# Substitutions in a minibinder against lumazine-binding protein

The target was lumazine-binding protein from Flavobacteriaceae.

Target sequence: MKYTLLFFSMFISTLSISQESLSTANGKIIVGIFMNGYQAGDTLKMKSVMHPNMTMQRAYLSEEQENLLLYIKSSDLLNYAANAGKKLVWEEKLTDYIVNSDGNIAHIWVSYEYYKDGKFNHCGANSFTLVYTDESWKILNIIDSIRIGSCNKE

Starting binder sequence: SEEEELQFAQLLEFIIFEMANSDEEKKQLAKQAKKVVQAGLARGLTPKEFVAFAAVAVLALQEEIARQ

Structure prediction before any mutation:
């Protein structure tokens, strides 16, 4: 008696895990990890949310009233964080916080007022561009806009 | 080299922005910027070493300014 071997065609359904958009809450966590790492000089914490090719610029108004752009390498930012050792008490007052996400890209806008030792220092905004790669959201670019002496609203 | 000098100047400008406590202090620190860059170049510092050197230099200058 020959047994007929029934080839069981296993329908392997790959579970399609769609990339979820970056939520506002998770965006705040990522920015918080980066900013807390920066303040503490914890470069491992900073790197945990940085894309390896992250870039940073600072847009500012010179004393001569010229609009200037400073380019900051991520390695220089990390080296500064590790070496500054500064233990200032600072407070960032958020005036706006917006997360936009579509597929594997996201943007976070943060407006702030910055205080050192209880004194107003400057105001500005951070524009964060994030990408989903290697199974996590990572910061790919930061543009910081610093405005001294021109903080609308008060 | 000129490239190295420019890199140190850009690093120091960033560091001054991060460390200055007021616009007036930023102006005073900026007056010393060339001296700090030249000191780093004379010591043959790498960019990483210069970041640490410059942060210490700015702290020392801030203390000097505070005594005025």
């Amino acid at each position: 008696m020959k047994y007929t071997l029934l080839f069981f065609s296993m329908f392997i359904s790959t579970l399609s895990i769609s990339q979820e958009s970056l939520s506002t809450a998770n965006g705040k966590i990522i920015v918080g990890i980066f900013m807390n790492g920066y303040q503490a000089g914890d470069t491992l914490k900073m790197k945990s949310v940085m894309h390896p090719n992250m870039t940073m610029q600072r847009a500012y108004l010179s004393e001569e009233q010229e609009n200037l752009l400073l380019y900051i390498k991520s390695s220089d930012l990390l080296n500064y964080a590790a070496n500054a050792g500064k233990k200032l008490v600072w407070e960032e007052k958020l005036t706006d916080y917006i997360v936009n996400s579509d597929g594997n890209i996201a943007h976070i806008w943060v407006s702030y007022e910055y205080y050192k030792d209880g004194k107003f220092n400057h105001c500005g905004a951070n524009s964060f561009t994030l990408v989903y790669t290697d199974e996590s959201w990572k910061i790919l670019n930061i543009i910081d806009s610093i405005r001294i002496g021109s903080c609308n609203k008060e | 080299s000129e490239e190295e000098e420019l890199q140190f100047a850009q690093l120091l400008e960033f560091i001054i922005f991060e460390m200055a406590n007021s616009d007036e202090e930023k102006k005073q620190l900026a007056k010393q910027a060339k001296k700090v860059v030249q000191a780093g170049l004379a010591r043959g510092l790498t960019p990483k070493e210069f970041v640490a050197f410059a942060a210490v230099a700015v702290l020392a200058l801030q203390e000097e300014i505070a005594r005025q």

All structures and effects on binding described here came from computation, not from experiment.

## Round 1: A55I

Binder A55, in helix 3, only grazed target A84. With A55I, predicted binding rose sharply, and the variant became the parent. Isoleucine lay against target Y80, N83 and A84, probably filling space that alanine had left empty. The gain came although binder E18 and A20 lost backbone hydrogen bonds to target K116.

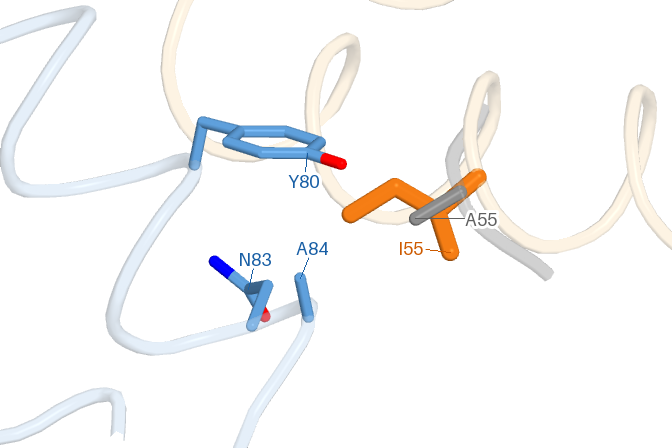
A55I with target Y80, N83 and A84, showing the old side chain in gray, the new one in orange and target residues in blue. In every panel, a dashed line is a polar contact in that particular model; the text counts only contacts that most of the models share.

## Round 2: D23E

Binder D23, in helix 2, rested on target I148. Predicted affinity was essentially unaltered by D23E, and the parent was kept. Glutamate still reached I148 but came near the negatively charged target E63, so its extra length apparently offered no net benefit.

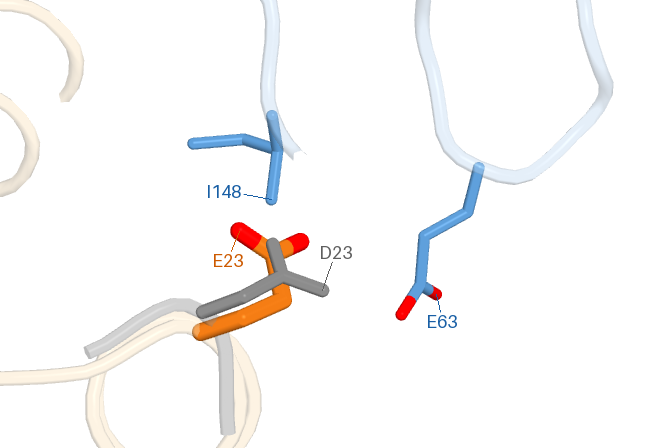
D23E with target E63 and I148.

## Round 3: A30R

Binder A30, in helix 2, had no consistent partner on the target. Swapping in arginine gave an about equally good predicted binder, which was not retained. R30 formed a salt bridge with target E63, while binder E13 lost its hydrogen bond to target Y60. The two changes may have offset each other.

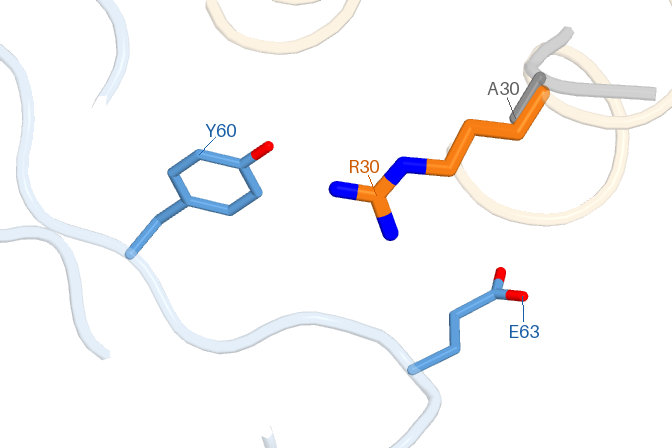
A30R with target Y60 and E63.

## Round 4: I55S

Binder I55 covered target Y80, N83 and A84. With I55S, predicted binding went down, and isoleucine stayed. Serine hydrogen-bonded to N83 but gave up the broader packing, suggesting that nonpolar bulk suited this stretch of target helix better than a small polar group.

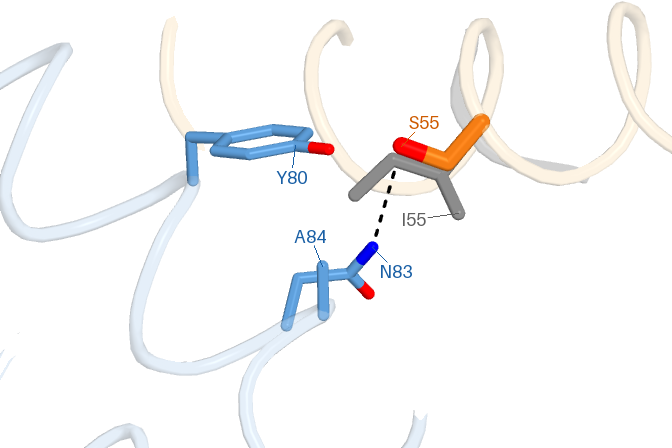
I55S with target Y80, N83 and A84.

## Round 5: E18G

Binder E18, in helix 1, formed a salt bridge with target R58, hydrogen-bonded to target Y38 and leaned on target Y80. Predicted affinity was severely compromised by E18G, and the parent was kept.

Glycine made only a backbone hydrogen bond to target Y114, and new contacts from binder Q10, F14 and F17 did not compensate. Removing a carboxylate matched to both an arginine and a tyrosine hydroxyl was the likely cost, though glycine may also have destabilized the helix.

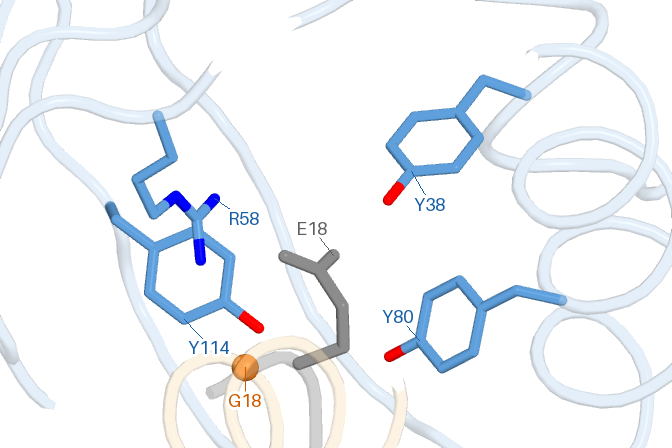
E18G with target Y38, R58, Y80 and Y114.

## Round 6: N21S

Binder N21, in the loop after helix 1, hydrogen-bonded to target K116 and made a backbone hydrogen bond to target N121. Introducing serine gave a weaker predicted binder, which was set aside. S21 kept neither bond and merely brushed N121, although binder M19 gained contact with target L88. Serine was probably too short to reach K116.

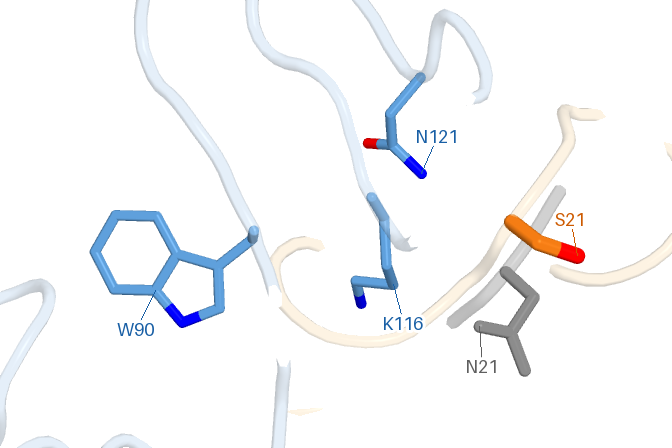
N21S with target W90, K116 and N121.

## Round 7: Q10V

Binder Q10, in helix 1, lay against L70 on a target strand. With Q10V, predicted binding fell steeply, and glutamine stayed. Valine made only marginal contact with target L70 and Y71, and binder D23 came near another acid, target E63. The short, branched side chain probably could not span the gap to the strand, and valine is also less suited to a helix.

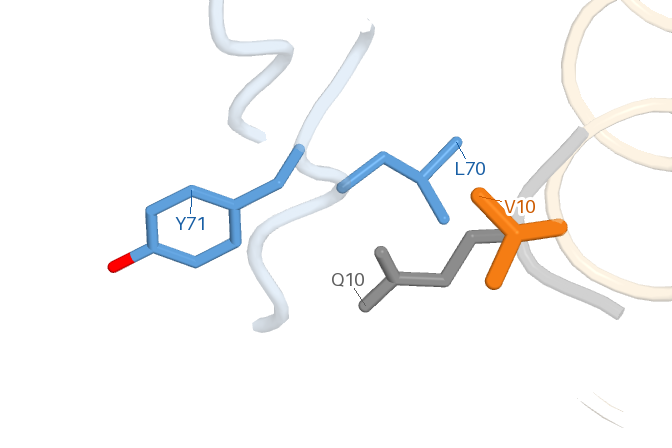
Q10V with target L70 and Y71.

## Round 8: K26R

Binder K26, in helix 2, made no persistent contact with the target. Predicted affinity improved with K26R, and this variant became the parent. Arginine formed a salt bridge with target E63 and rested on target I148, while binder Q10 gained a hydrogen bond to the backbone of target Y71. Because the charge was unchanged, the benefit plausibly came from the reach and broad surface of the guanidinium group.

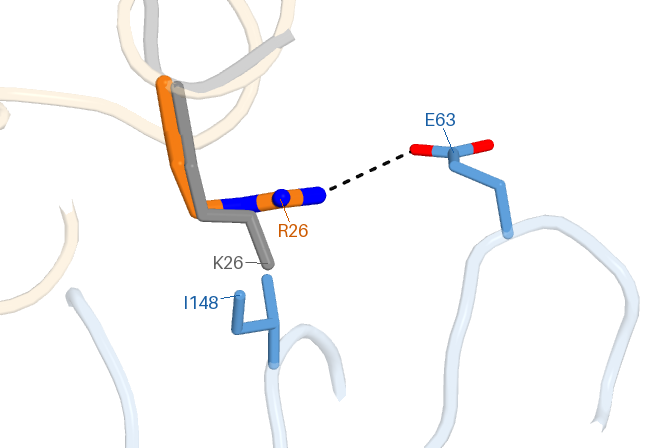
K26R with target E63 and I148.

## Round 9: N21W

In the new parent, binder N21 still hydrogen-bonded to target K116 and N121. Swapping in tryptophan left a weaker predicted binder, and asparagine stayed. W21 preserved the backbone bond to N121 but lay against K116 without hydrogen-bonding to it. Binder Q10 also lost its bond to target Y71, and binder R26 left target I148. With both a smaller and a larger residue faring worse, the asparagine's bond to K116 appeared to matter.

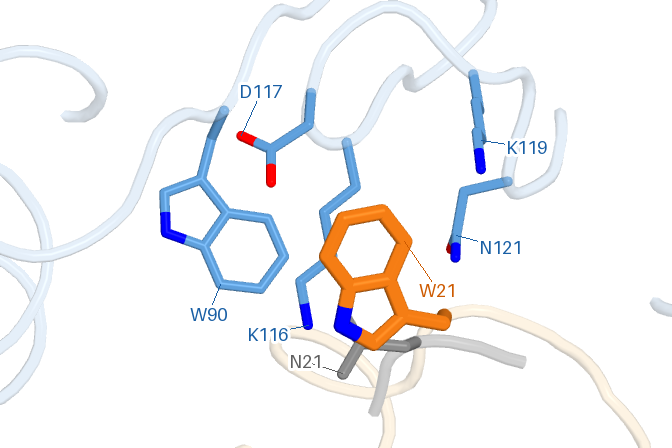
N21W with target W90, K116, D117, K119 and N121.

## Round 10: A20M

Binder A20, in the same loop, made glancing contact with target W90. With A20M, predicted binding stayed about level, and the parent was kept. Methionine reached target H122 and I148 and made a backbone hydrogen bond to target N121, while binder E18 and M19 also gained contacts. However, binder R26 lost its hold on I148, so the substitution may partly have exchanged one contact for another.

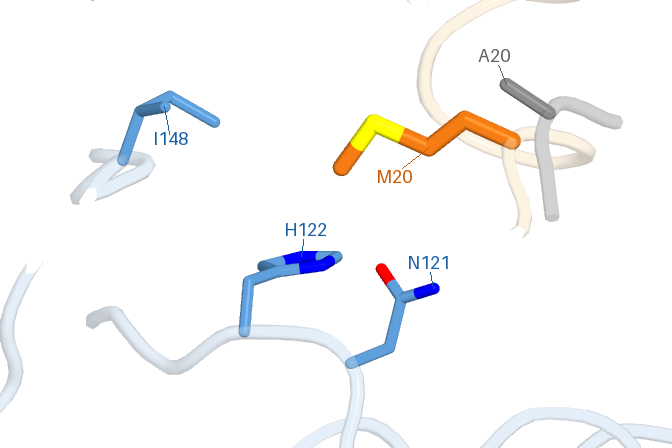
A20M with target N121, H122 and I148.

## Round 11: F14L

Binder F14, in helix 1, sat among target R58, I72, L77 and Y80. Predicted affinity was greatly reduced by F14L, and phenylalanine stayed. Leucine touched only target I72 and D76. Nearby, binder Q10 lost its contacts with target L70 and Y71, and binder E13 no longer lay against target Y60. The aromatic ring probably filled this largely hydrophobic pocket and seated helix 1 in a way that leucine could not.

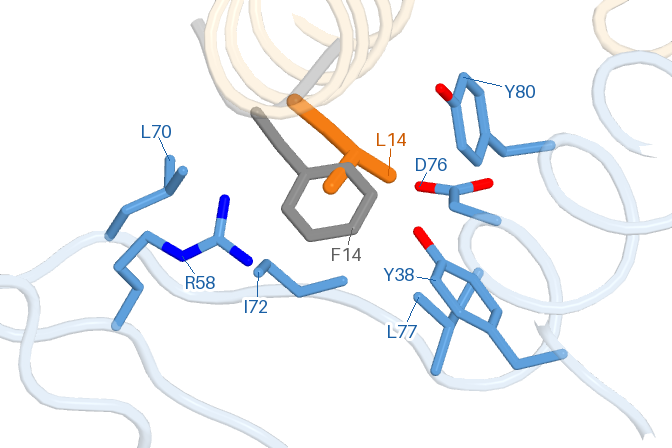
F14L with target R58, I72, D76, L77, Y80 and neighbouring residues.

## Round 12: R26V

Binder R26 paired with target E63 and touched target I148. Putting valine there gave a far weaker predicted binder, which was discarded. The variant could not be placed reliably on the target, so its contacts were unknown. Loss of both length and positive charge was a plausible cause.

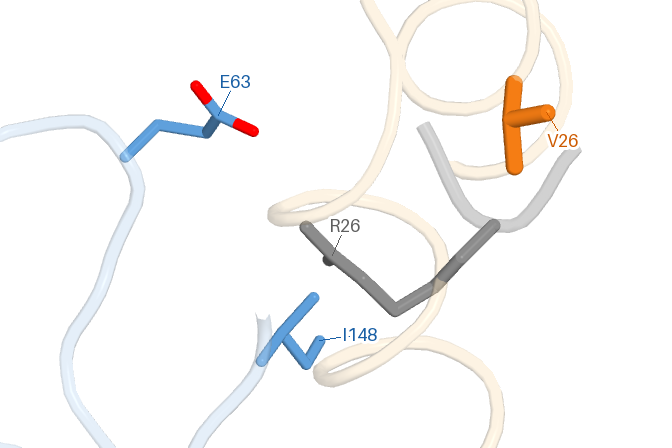
R26V laid onto the parent's pose, with target E63 and I148.

## Round 13: Q7E

Binder Q7, in helix 1, hydrogen-bonded to target D76. With Q7E, predicted binding hardly moved, and the parent was kept. Glutamate formed a salt bridge with target K73 but sat near the acidic D76, so attraction and repulsion may have cancelled. Binder R26 also lost contact with target I148.

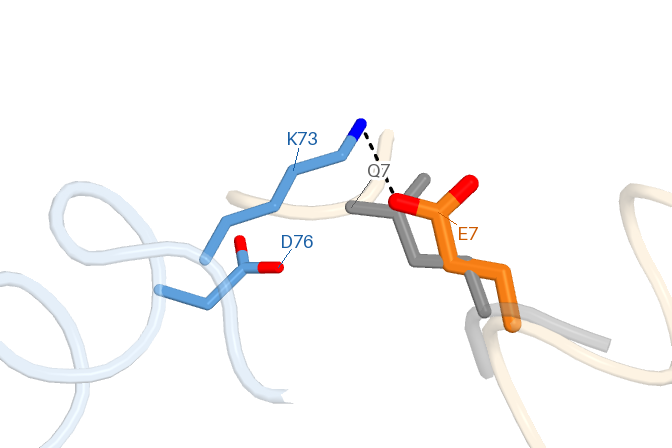
Q7E with target K73 and D76.

## Round 14: I15Y

Binder I15, in helix 1, rested against target Y80. Predicted affinity was badly compromised by I15Y, and isoleucine stayed. Tyrosine still touched Y80, but binder Q10 lost its bond to the backbone of target Y71, and binder K48 parted from target N79. The larger ring may have disturbed the seating of helices 1 and 3, although the contacts did not fully explain so large a drop.

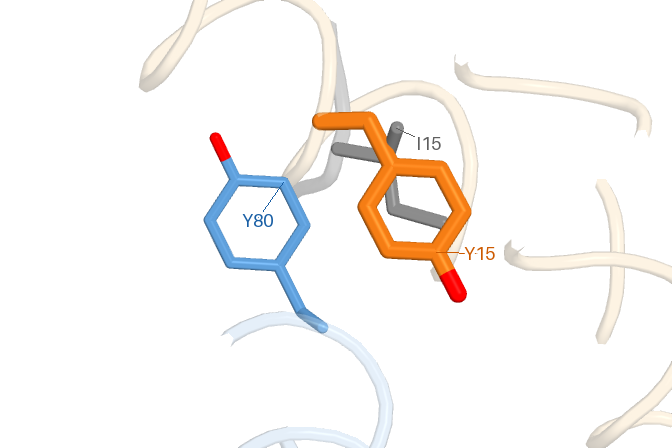
I15Y with target Y80.

## Round 15: L11I

Binder L11, in helix 1, lay against target D76. Swapping in isoleucine produced a stronger predicted binder, which became the parent. I11 touched the same residue, while binder Q7 gained packing against target K73 and binder E13 lost packing against target Y60. The different branching may have adjusted the fit of the helix, but the contacts gave no clear explanation.

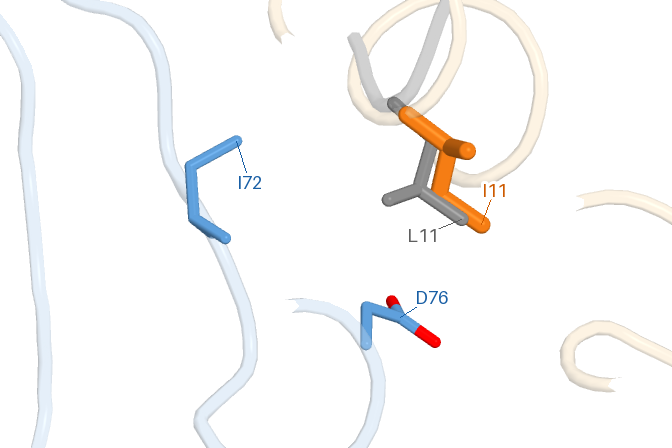
L11I with target I72 and D76.

## Round 16: D23Q

Binder D23 still rested on target I148. With D23Q, predicted binding remained about the same, and aspartate stayed. Glutamine kept that contact, while binder N21 lost its backbone bond to target N121. Aspartate, glutamate and glutamine all touched I148 and fared similarly, suggesting that a negative charge was unimportant here.

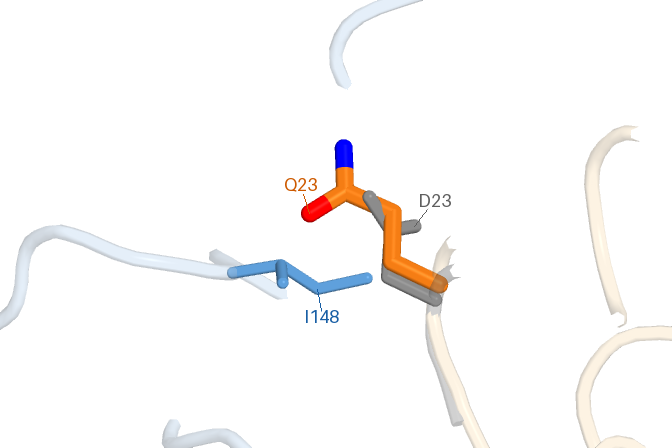
D23Q with target I148.

## Round 17: A30R

A30R was tried again in the parent that now carried K26R and L11I, where binder A30 still lacked a regular target partner. Predicted affinity was essentially unaltered, and the parent was kept. This time arginine only skimmed target E63, binder K27 lost its salt bridge to that residue, and binder E13 again lost its bond to target Y60. Another positive charge near E63 appeared redundant in both backgrounds.

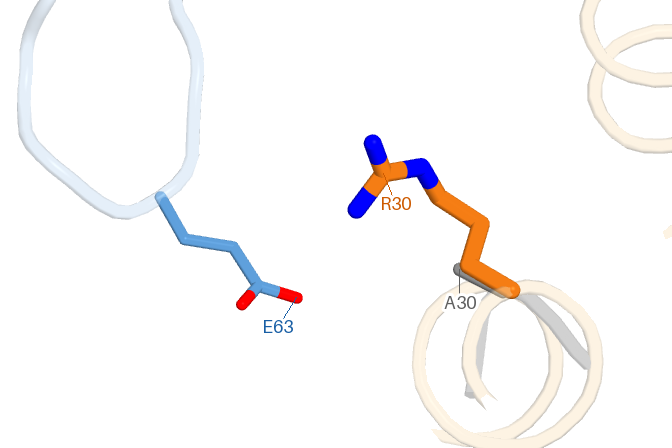
A30R with target E63.

## Round 18: F14D

Binder F14 occupied the pocket formed by target R58, I72, L77 and Y80. Replacing it with aspartate left a much weaker predicted binder, which was not retained. No dependable model of the complex emerged, so no new contacts could be assigned. A small, charged side chain would be expected to leave the pocket unfilled and be costly to bury, consistent with the need for a ring suggested by F14L.

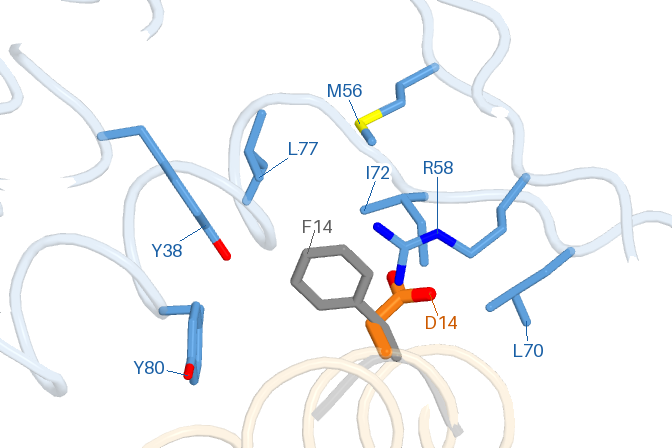
F14D laid onto the parent's pose, with target R58, I72, L77, Y80 and neighbouring residues.

## Round 19: V56D

Binder V56, in helix 3, did not consistently touch the target. With V56D, predicted binding held roughly steady, and the parent was kept. Aspartate formed a salt bridge with target K87, and binder E18 and M19 gained contacts with target Y114 and L88, respectively. Binder K27 lost its salt bridge to target E63, which may have offset these additions.

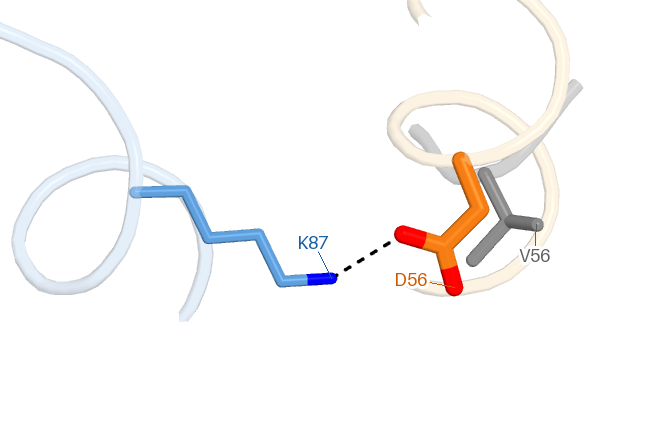
V56D with target K87.

## The design carrying L11I, K26R and A55I

The best design of the series was the parent established in round 15. It was predicted to bind far more strongly than the starting design, and its interface was modelled with confidence.

Final binder sequence: SEEEELQFAQILEFIIFEMANSDEERKQLAKQAKKVVQAGLARGLTPKEFVAFAIVAVLALQEEIARQ

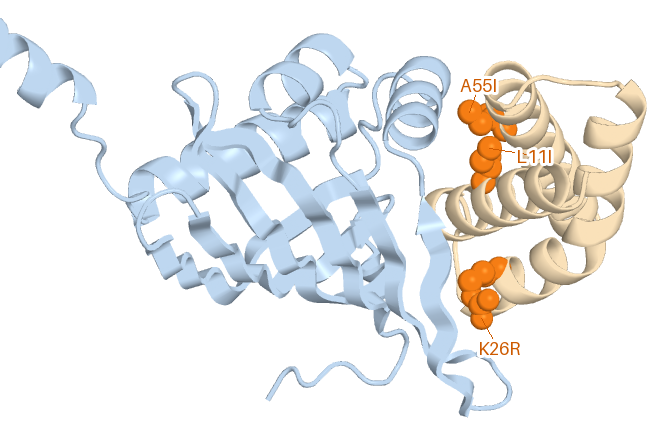
The final complex, with the target in pale blue, the binder in pale orange and the side chains changed by L11I, K26R and A55I as orange spheres.

## What the predictions favored

Binder helix 1 carried most of the interface. The predictions favored an aromatic ring at position 14, set among target R58, I72, L77 and Y80, and a glutamate at 18 to engage target R58 and Y38. They also favored glutamine at 10, long enough to reach the target strand at L70 and Y71, and isoleucine at 11 and 15.

Elsewhere on the binder, position 55 did best with a substantial nonpolar side chain against target Y80, N83 and A84, and position 21 with an asparagine bonded to target K116. Arginine was preferred at 26, although its contacts with target E63 and I148 did not persist in the final model, where binder K27 and D23 engaged those residues.

The predictions argued against shortening the side chains at binder positions 10, 14, 18, 21, 26 and 55, and against large aromatic residues at 15 and 21. New salt bridges from positions 7, 30 and 56 brought no net predicted gain, and each coincided with a lost contact elsewhere.